# Substitutions in a minibinder against an Empedobacter DUF4269 protein

The target was a DUF4269 domain-containing protein from Empedobacter.

Target sequence: MMQNFLTIDYLEHGNEIQHNVFHLLRNHQILEKLDTYKPIVIGTIPIEINIENSDIDIIGETSNFENATNHLTENFSHYFEFKINQLINNNEICLTCNFRIDTFEIEIYLENKIPTEQNAYRHMLIEAKLLEKFDEPFKNKIIELKKNGYKTEPAFAKVLELKGNPYLALLEYEVD

Starting binder: VDFDDFDPRYIISRNKDKKSKDNEDYFTLRETDDDGSYEFKLTYDEAKEFLSKQGLPFVFPKKR

Computed backbone of the complex, before any changes:
């Protein structure tokens, strides 16, 4: 059964880090403040391949980046290490908003695309399916590569012996 | 989010200038091309003008 990642209820009763993330997000009303962006928590914590000091990653959608910048600043600029970046890739805009609460770095990523169509969500779903399909040694290989400095998608691509750009190759991988 | 997934041409950041009397922030523009990455320190007006010449909006508000 594939986990429903569109809400965070599953984090409350998960492992220790997932439980801490659930309460951090709830206590600071992070997702409530991001509601207009249709936020989804993604990354390694939802699929239990996080390592020490893993970030809390949240993706969302906006078509008005100036309003989003103001809104993020209004809601989050009082947190430590608050920073907003404007990124330009292929003449498209996206935003990142980073800050720190307790031991966690929080990263919010906004682009003008439905969140379930964003690469971060698609990668997480494929990675979750692979972790369910394969065994504990497979998962342990992924975690060891990440501890040695590999990013997540490159780690999966290395274990699966995929060729070319890891991020593209993983999106095209057929799990069944 | 893993930004190694894409290779943005420009990254623009607002930075606080702790020495500024007027609480004026400066901006960092990181440009990446085939020869590598370059970083420039810009004023608000310079960053806004740079993006305007590219036909792109500048998403940072001017303070005050």

Every structure and effect described here came from computational prediction, and none was confirmed by experiment.

## 1. P57T/F58Y

P57T/F58Y greatly underperformed the starting design in silico and was dropped. Both positions lay in the binder's C-terminal loop, where P57 had packed against target I93 and made a backbone hydrogen bond to target Q86, while F58 only grazed Q86. The candidate could not be placed reliably on the target, so neither substitution could be singled out.

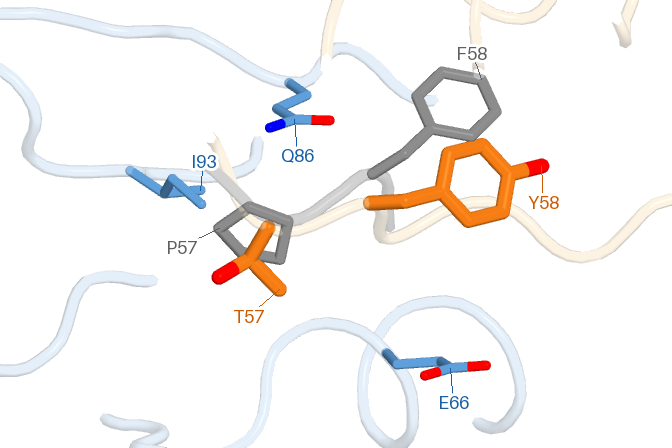
P57T/F58Y near target E66, Q86 and I93, with old side chains gray, new ones orange and target residues blue. The close-ups each come from a single predicted structure, whose polar contacts are dashed; the text counts only contacts that most of the models share.

## 2. D2E/I12H

Predicted binding was sharply reduced by D2E/I12H, and the baseline stayed. In the binder's N-terminal loop, D2 had touched target K151 and hydrogen-bonded to target Y167. I12, in the first strand, had paired its backbone with target Q86 and rested against that residue. A longer acid or a polar ring might have disturbed these fits, but no dependable complex emerged to tell.

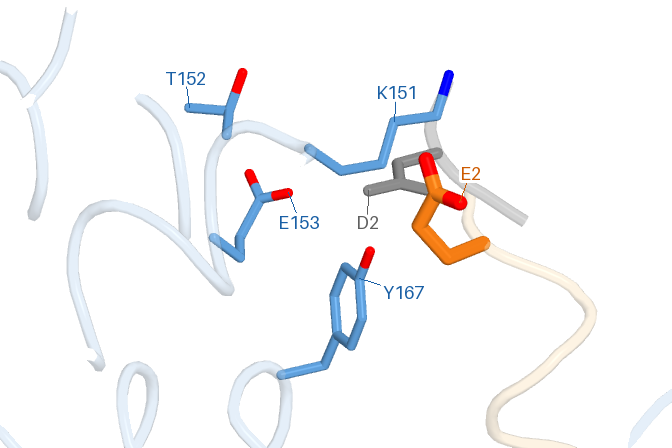
D2E beside target K151, E153 and Y167.

## 3. D4R/Y10L

With D4R/Y10L, predicted binding was essentially unchanged, and neither substitution was kept. Binder loop residue 4 exchanged target Y167 for contact with L87 and a salt bridge to E107. Binder V1 and D2 lost hydrogen bonds, possibly offsetting that gain. On the strand, L10 preserved both backbone pairing and packing with target I88, suggesting that an aromatic ring was dispensable there.

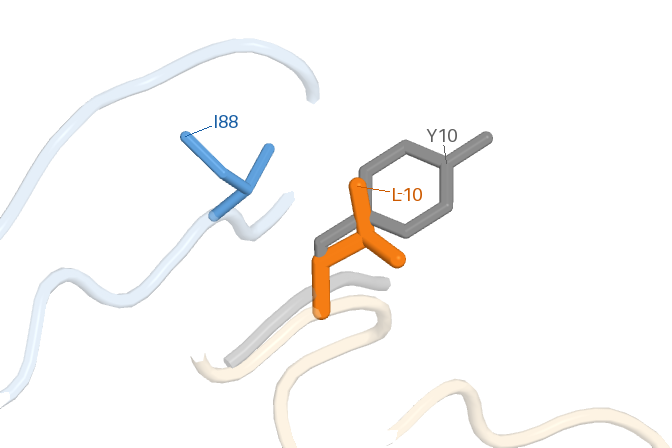
Y10L next to target I88.

## 4. L56W

The modelled interaction got stronger with L56W, which became the baseline. In the binder's C-terminal loop, leucine had reached only target I88, whereas tryptophan also lay against N91 and E92. Several contacts shifted elsewhere, but the broad indole probably helped by covering more of this patch while retaining the hydrophobic contact.

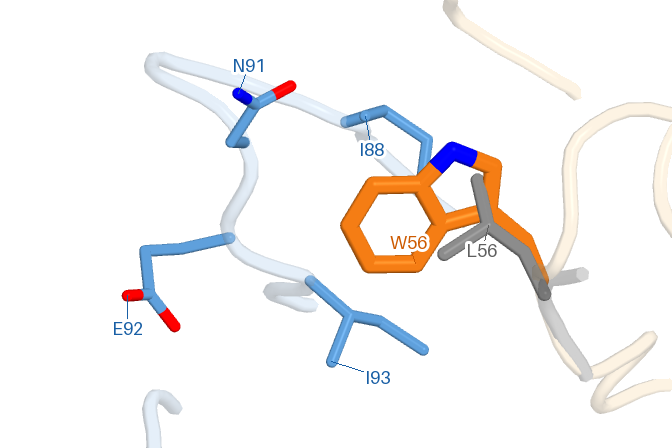
L56W among target I88, N91, E92 and I93.

## 5. F60S/P61F

The predicted effect of F60S/P61F was strongly negative, so it was set aside. Binder loop residue F60 had packed against target T69, I84 and Q86, while P61 sat at the fringe of T69 and N70. No credible binding mode was found. Losing the large nonpolar surface of F60 was a plausible cause, though P61F could also have contributed.

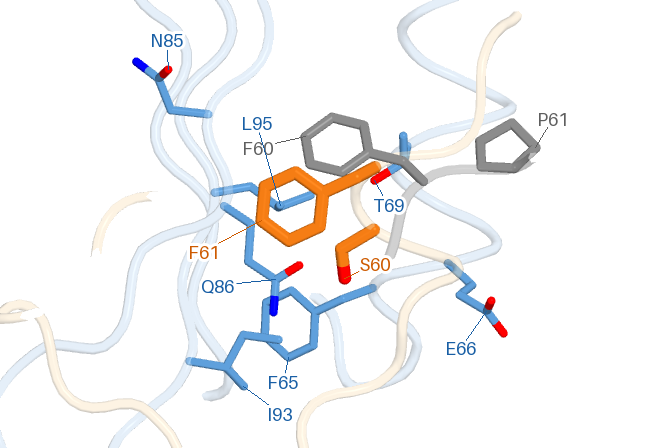
F60S/P61F laid onto the baseline pose, near target F65, E66, T69 and Q86.

## 6. W56R/V59H

W56R/V59H was expected to reduce affinity greatly and was discarded. In the same binder loop, W56 had covered target I88, N91 and E92, and V59 had nestled among F65, E66, T69 and Q86, with a backbone hydrogen bond to the last. The candidate's placement was uncertain. Both substitutions put more polar side chains at packing positions, so either may have been costly.

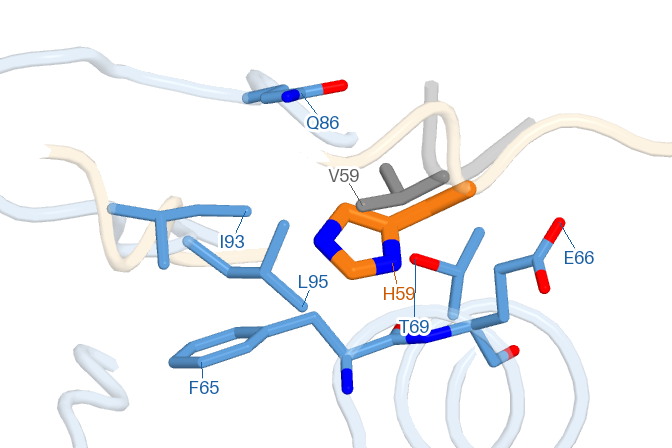
V59H overlaid on the baseline pose, among target F65, E66, T69 and Q86.

## 7. D5Q/R9L

D5Q/R9L performed about like the baseline in silico and was not adopted. Binder loop residue Q5 stayed against target Y167 and added a hydrogen bond to N119. At the start of the strand, L9 packed on target L87 and N89 but lacked the backbone bond that R9 had made to I88. Gains and losses apparently balanced.

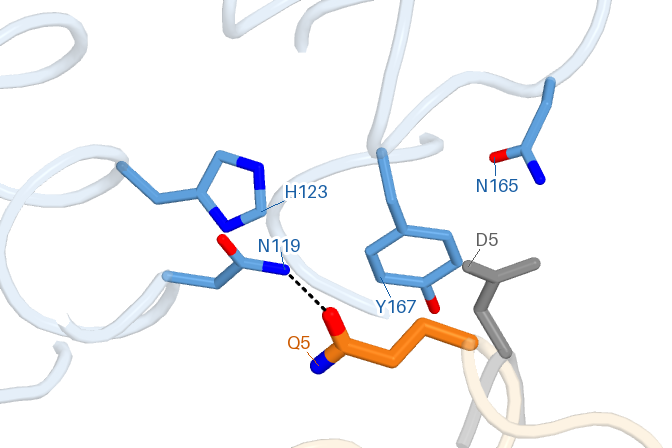
D5Q with target N119, H123 and Y167.

## 8. F6Y/L51W

For F6Y/L51W, the modelled interaction got much weaker, and the baseline was retained. Binder loop residue F6 had rested on target N89 and Y109, while L51, in the helix, scarcely reached Q86. The added hydroxyl or the bulky indole may have fitted poorly, but without a trustworthy complex the cause stayed unresolved.

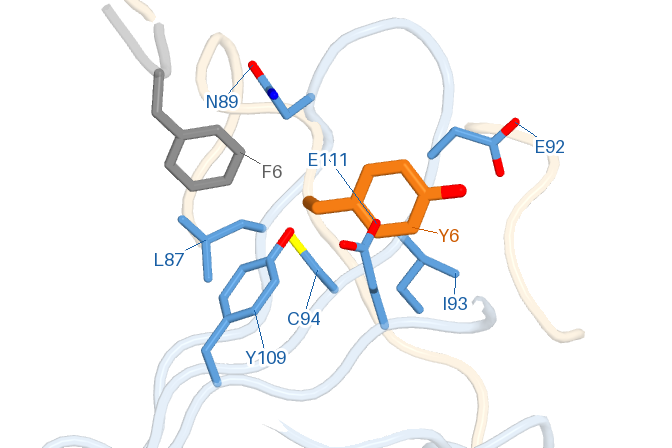
F6Y superimposed on the baseline pose, near target L87, N89 and Y109.

## 9. I11F/R14A

Predicted binding was reduced with I11F/R14A, a strand pair that was not kept. Binder F11 touched target N85 and L87 as isoleucine had, and position 14 remained marginal to target I84. Binder S13 lost its packing on N85, but other contacts appeared, so the interface offered no clear explanation.

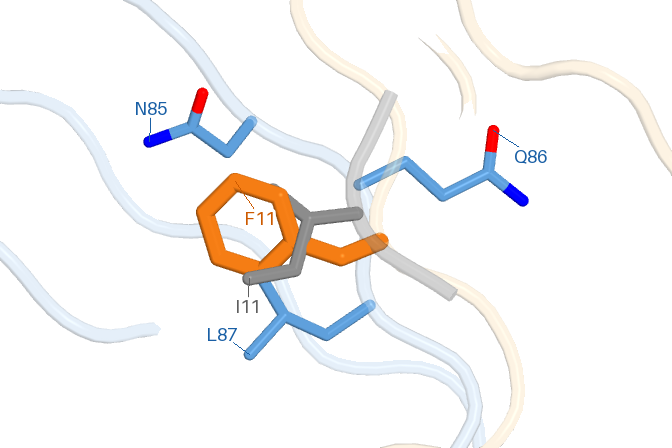
I11F alongside target N85, Q86 and L87.

## 10. P57A

P57A had a neutral predicted effect, leaving the baseline in place. Alanine maintained this binder loop's backbone hydrogen bond to target Q86. The proline ring therefore seemed unnecessary, which made its loss alone an unlikely explanation for candidate 1.

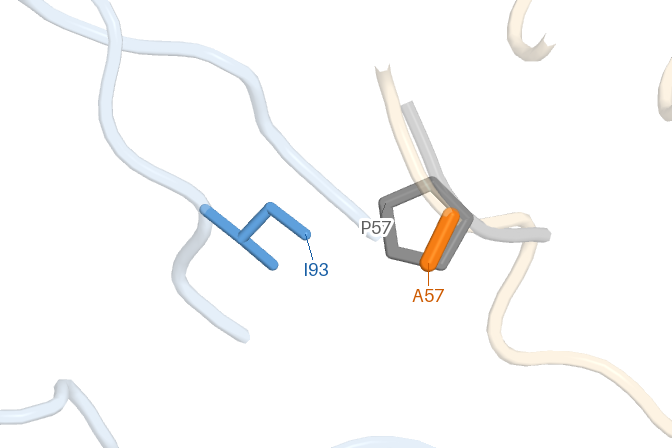
P57A near target I93.

## 11. I12H/L51Y

I12H/L51Y underperformed by a wide margin in silico and was rejected. Binder strand residue I12 had paired and packed with target Q86, which helix residue L51 only brushed. The candidate gave no reliable complex. This repeated result with I12H cast suspicion on histidine there, although it was never tested alone.

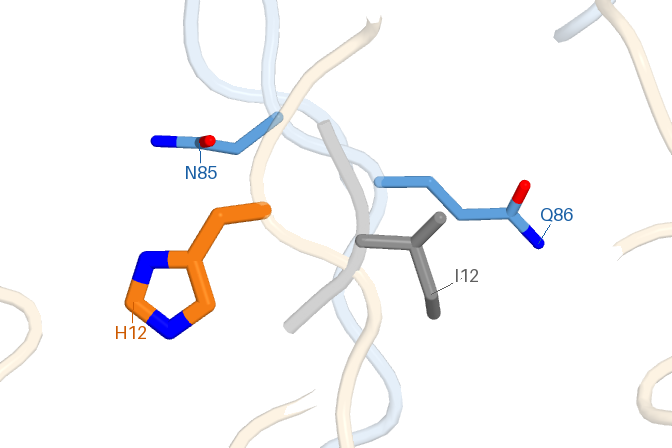
I12H placed on the baseline pose, beside target N85 and Q86.

## 12. V1L/D5F

Affinity was expected to stay about the same with V1L/D5F, and neither was carried forward. Binder residue 1 gave up its backbone bond to target E107 and its packing on Y109, touching T96 instead. Residue 5 moved from target Y167 to L87 and Y109. The N-terminal loop seemed able to adopt alternative arrangements of similar merit.

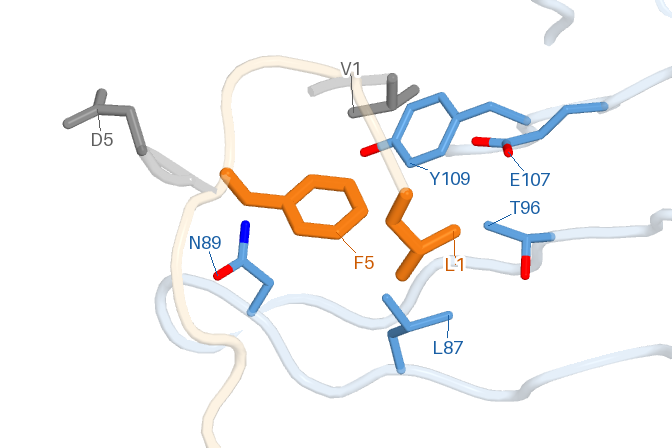
V1L/D5F near target L87, T96, E107 and Y109, with the old binder laid onto the new pose.

## 13. D7N/I12A

D7N/I12A left predicted binding roughly unchanged and was not retained. Binder loop residue 7 lost its backbone hydrogen bond to target N89. A12 gave up packing on target Q86 but remained paired with its backbone, suggesting that the main chain mattered more here than the isoleucine side chain.

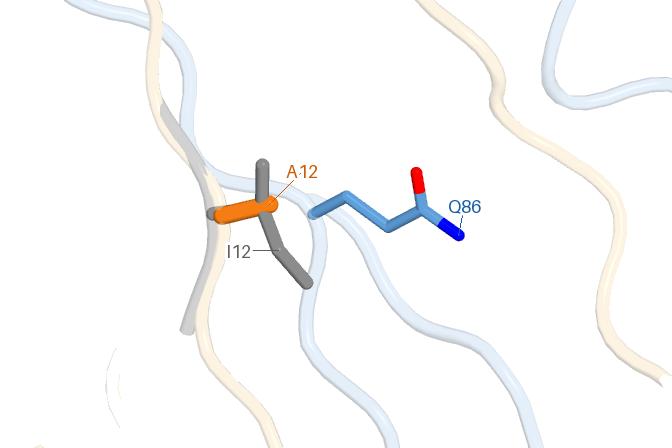
A close-up of I12A and target Q86.

## 14. F6L/R9Q

The predicted effect of F6L/R9Q was positive, and both entered the baseline. Binder loop residue L6 kept contact with target N89 but left Y109, while strand residue Q9 preserved the backbone bond to I88. Binder D4 gained packing on target Y167, and W56 and P57 on I93. The smaller side chains may have let the binder settle more closely, but their contributions could not be separated.

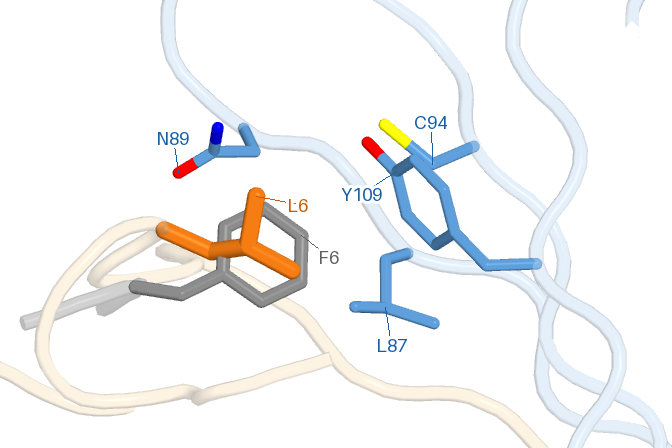
F6L among target L87, N89 and Y109.

## 15. F3R

The modelled interaction held about steady with F3R, so the baseline stood. This binder loop position switched from target L87 to Y109, while binder V1 lost its contacts with E107 and Y109. Arginine's long side chain may have supplied enough packing to compensate.

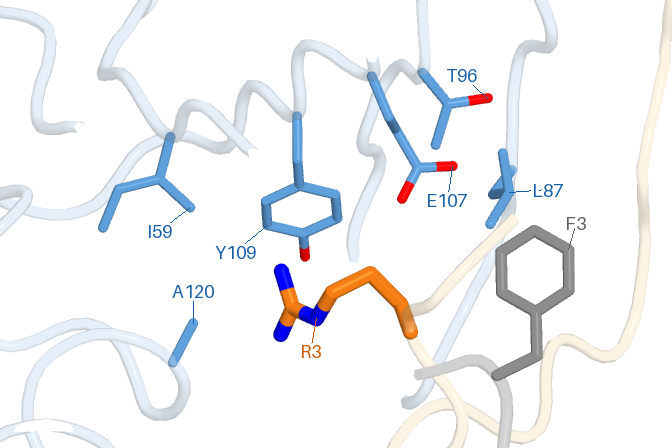
F3R near target L87, T96, E107 and Y109.

## 16. D7Q/P8Y

D7Q/P8Y greatly reduced predicted binding and was dropped. Just before the binder strand, Q7 gained a backbone hydrogen bond to target N89, and Y8 packed on L87 as proline had. Binder Q9 added bonds to target N91, but V1, W56 and F60 lost packing on Y109, I93 and T69, respectively. These changes did not readily explain so large a decline, though removing proline might have loosened the loop.

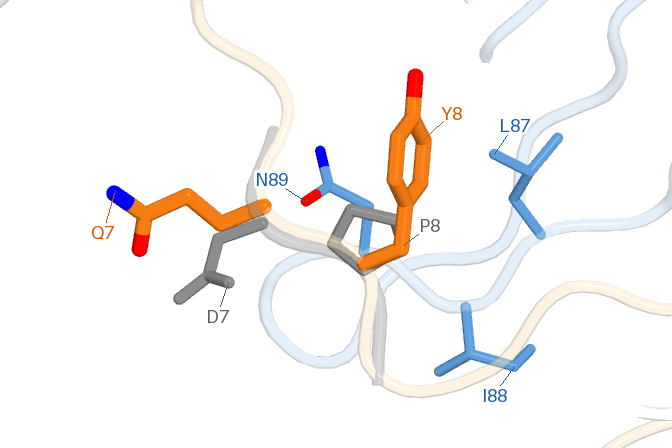
D7Q/P8Y beside target L87, I88 and N89.

## 17. L51F/P57V

L51F/P57V was expected to enhance affinity and became the baseline. From the binder helix, F51 packed against target Q86 and I88, which leucine had hardly reached. Loop residue V57 traded target I93 for E66 and kept its backbone bond to Q86, while binder W56 gained a hydrogen bond to the backbone of target N91. Fuller nonpolar coverage may have helped, although neither substitution was tested alone.

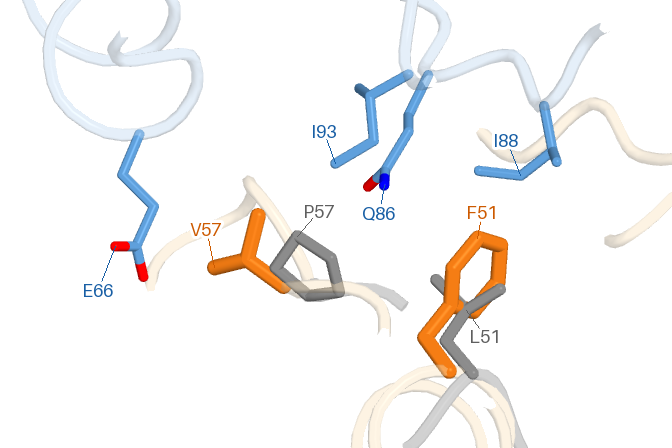
L51F/P57V with target E66, Q86, I88 and I93.

## The best design

The best design carried F6L/R9Q/L51F/L56W/P57V. It far outperformed the starting binder in silico, and its interface was predicted with confidence.

Final binder: VDFDDLDPQYIISRNKDKKSKDNEDYFTLRETDDDGSYEFKLTYDEAKEFFSKQGWVFVFPKKR

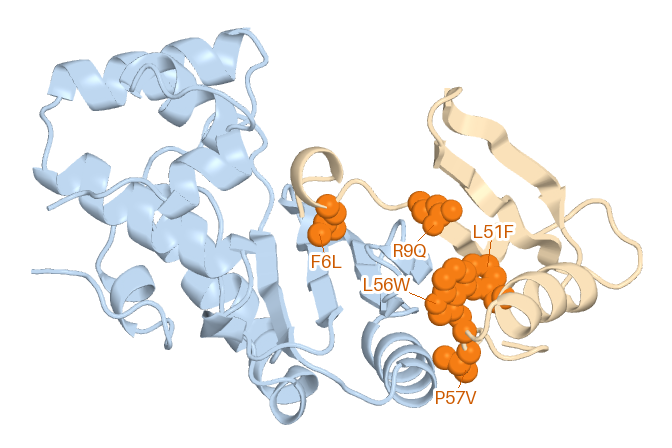
The final complex, with the target pale blue, the binder pale orange and substituted side chains as orange spheres.

## What the predictions favored

The modelled interface centered on the target strand from N85 to I88. Binder residues 9, 10 and 12 paired with it through backbone hydrogen bonds, which allowed some side-chain freedom: leucine at 10 and alanine at 12 appeared in neutral candidates.

Around that strand, the predictions favored nonpolar packing. Tryptophan at binder 56, covering target I88, N91 and I93, was the only substitution to improve predicted binding on its own. Phenylalanine at 51 with valine at 57 was also favored, as was leucine at 6 with glutamine at 9. Binder V59 and F60 supplied compact and aromatic surfaces, respectively, against the target patch formed by F65, T69, I84 and L95.

The binder's N-terminal loop was more tolerant. D2 and D4 ended with salt bridges to target K151, yet several rearrangements of positions 1 to 5 were neutral.

The predictions argued against histidine at binder 12, polar replacements at 56, 59 and 60, tyrosine or tryptophan at 51, and the pairs P57T/F58Y, D7Q/P8Y and, less strongly, I11F/R14A. All these cautions came from double substitutions, so none established the effect of a single residue.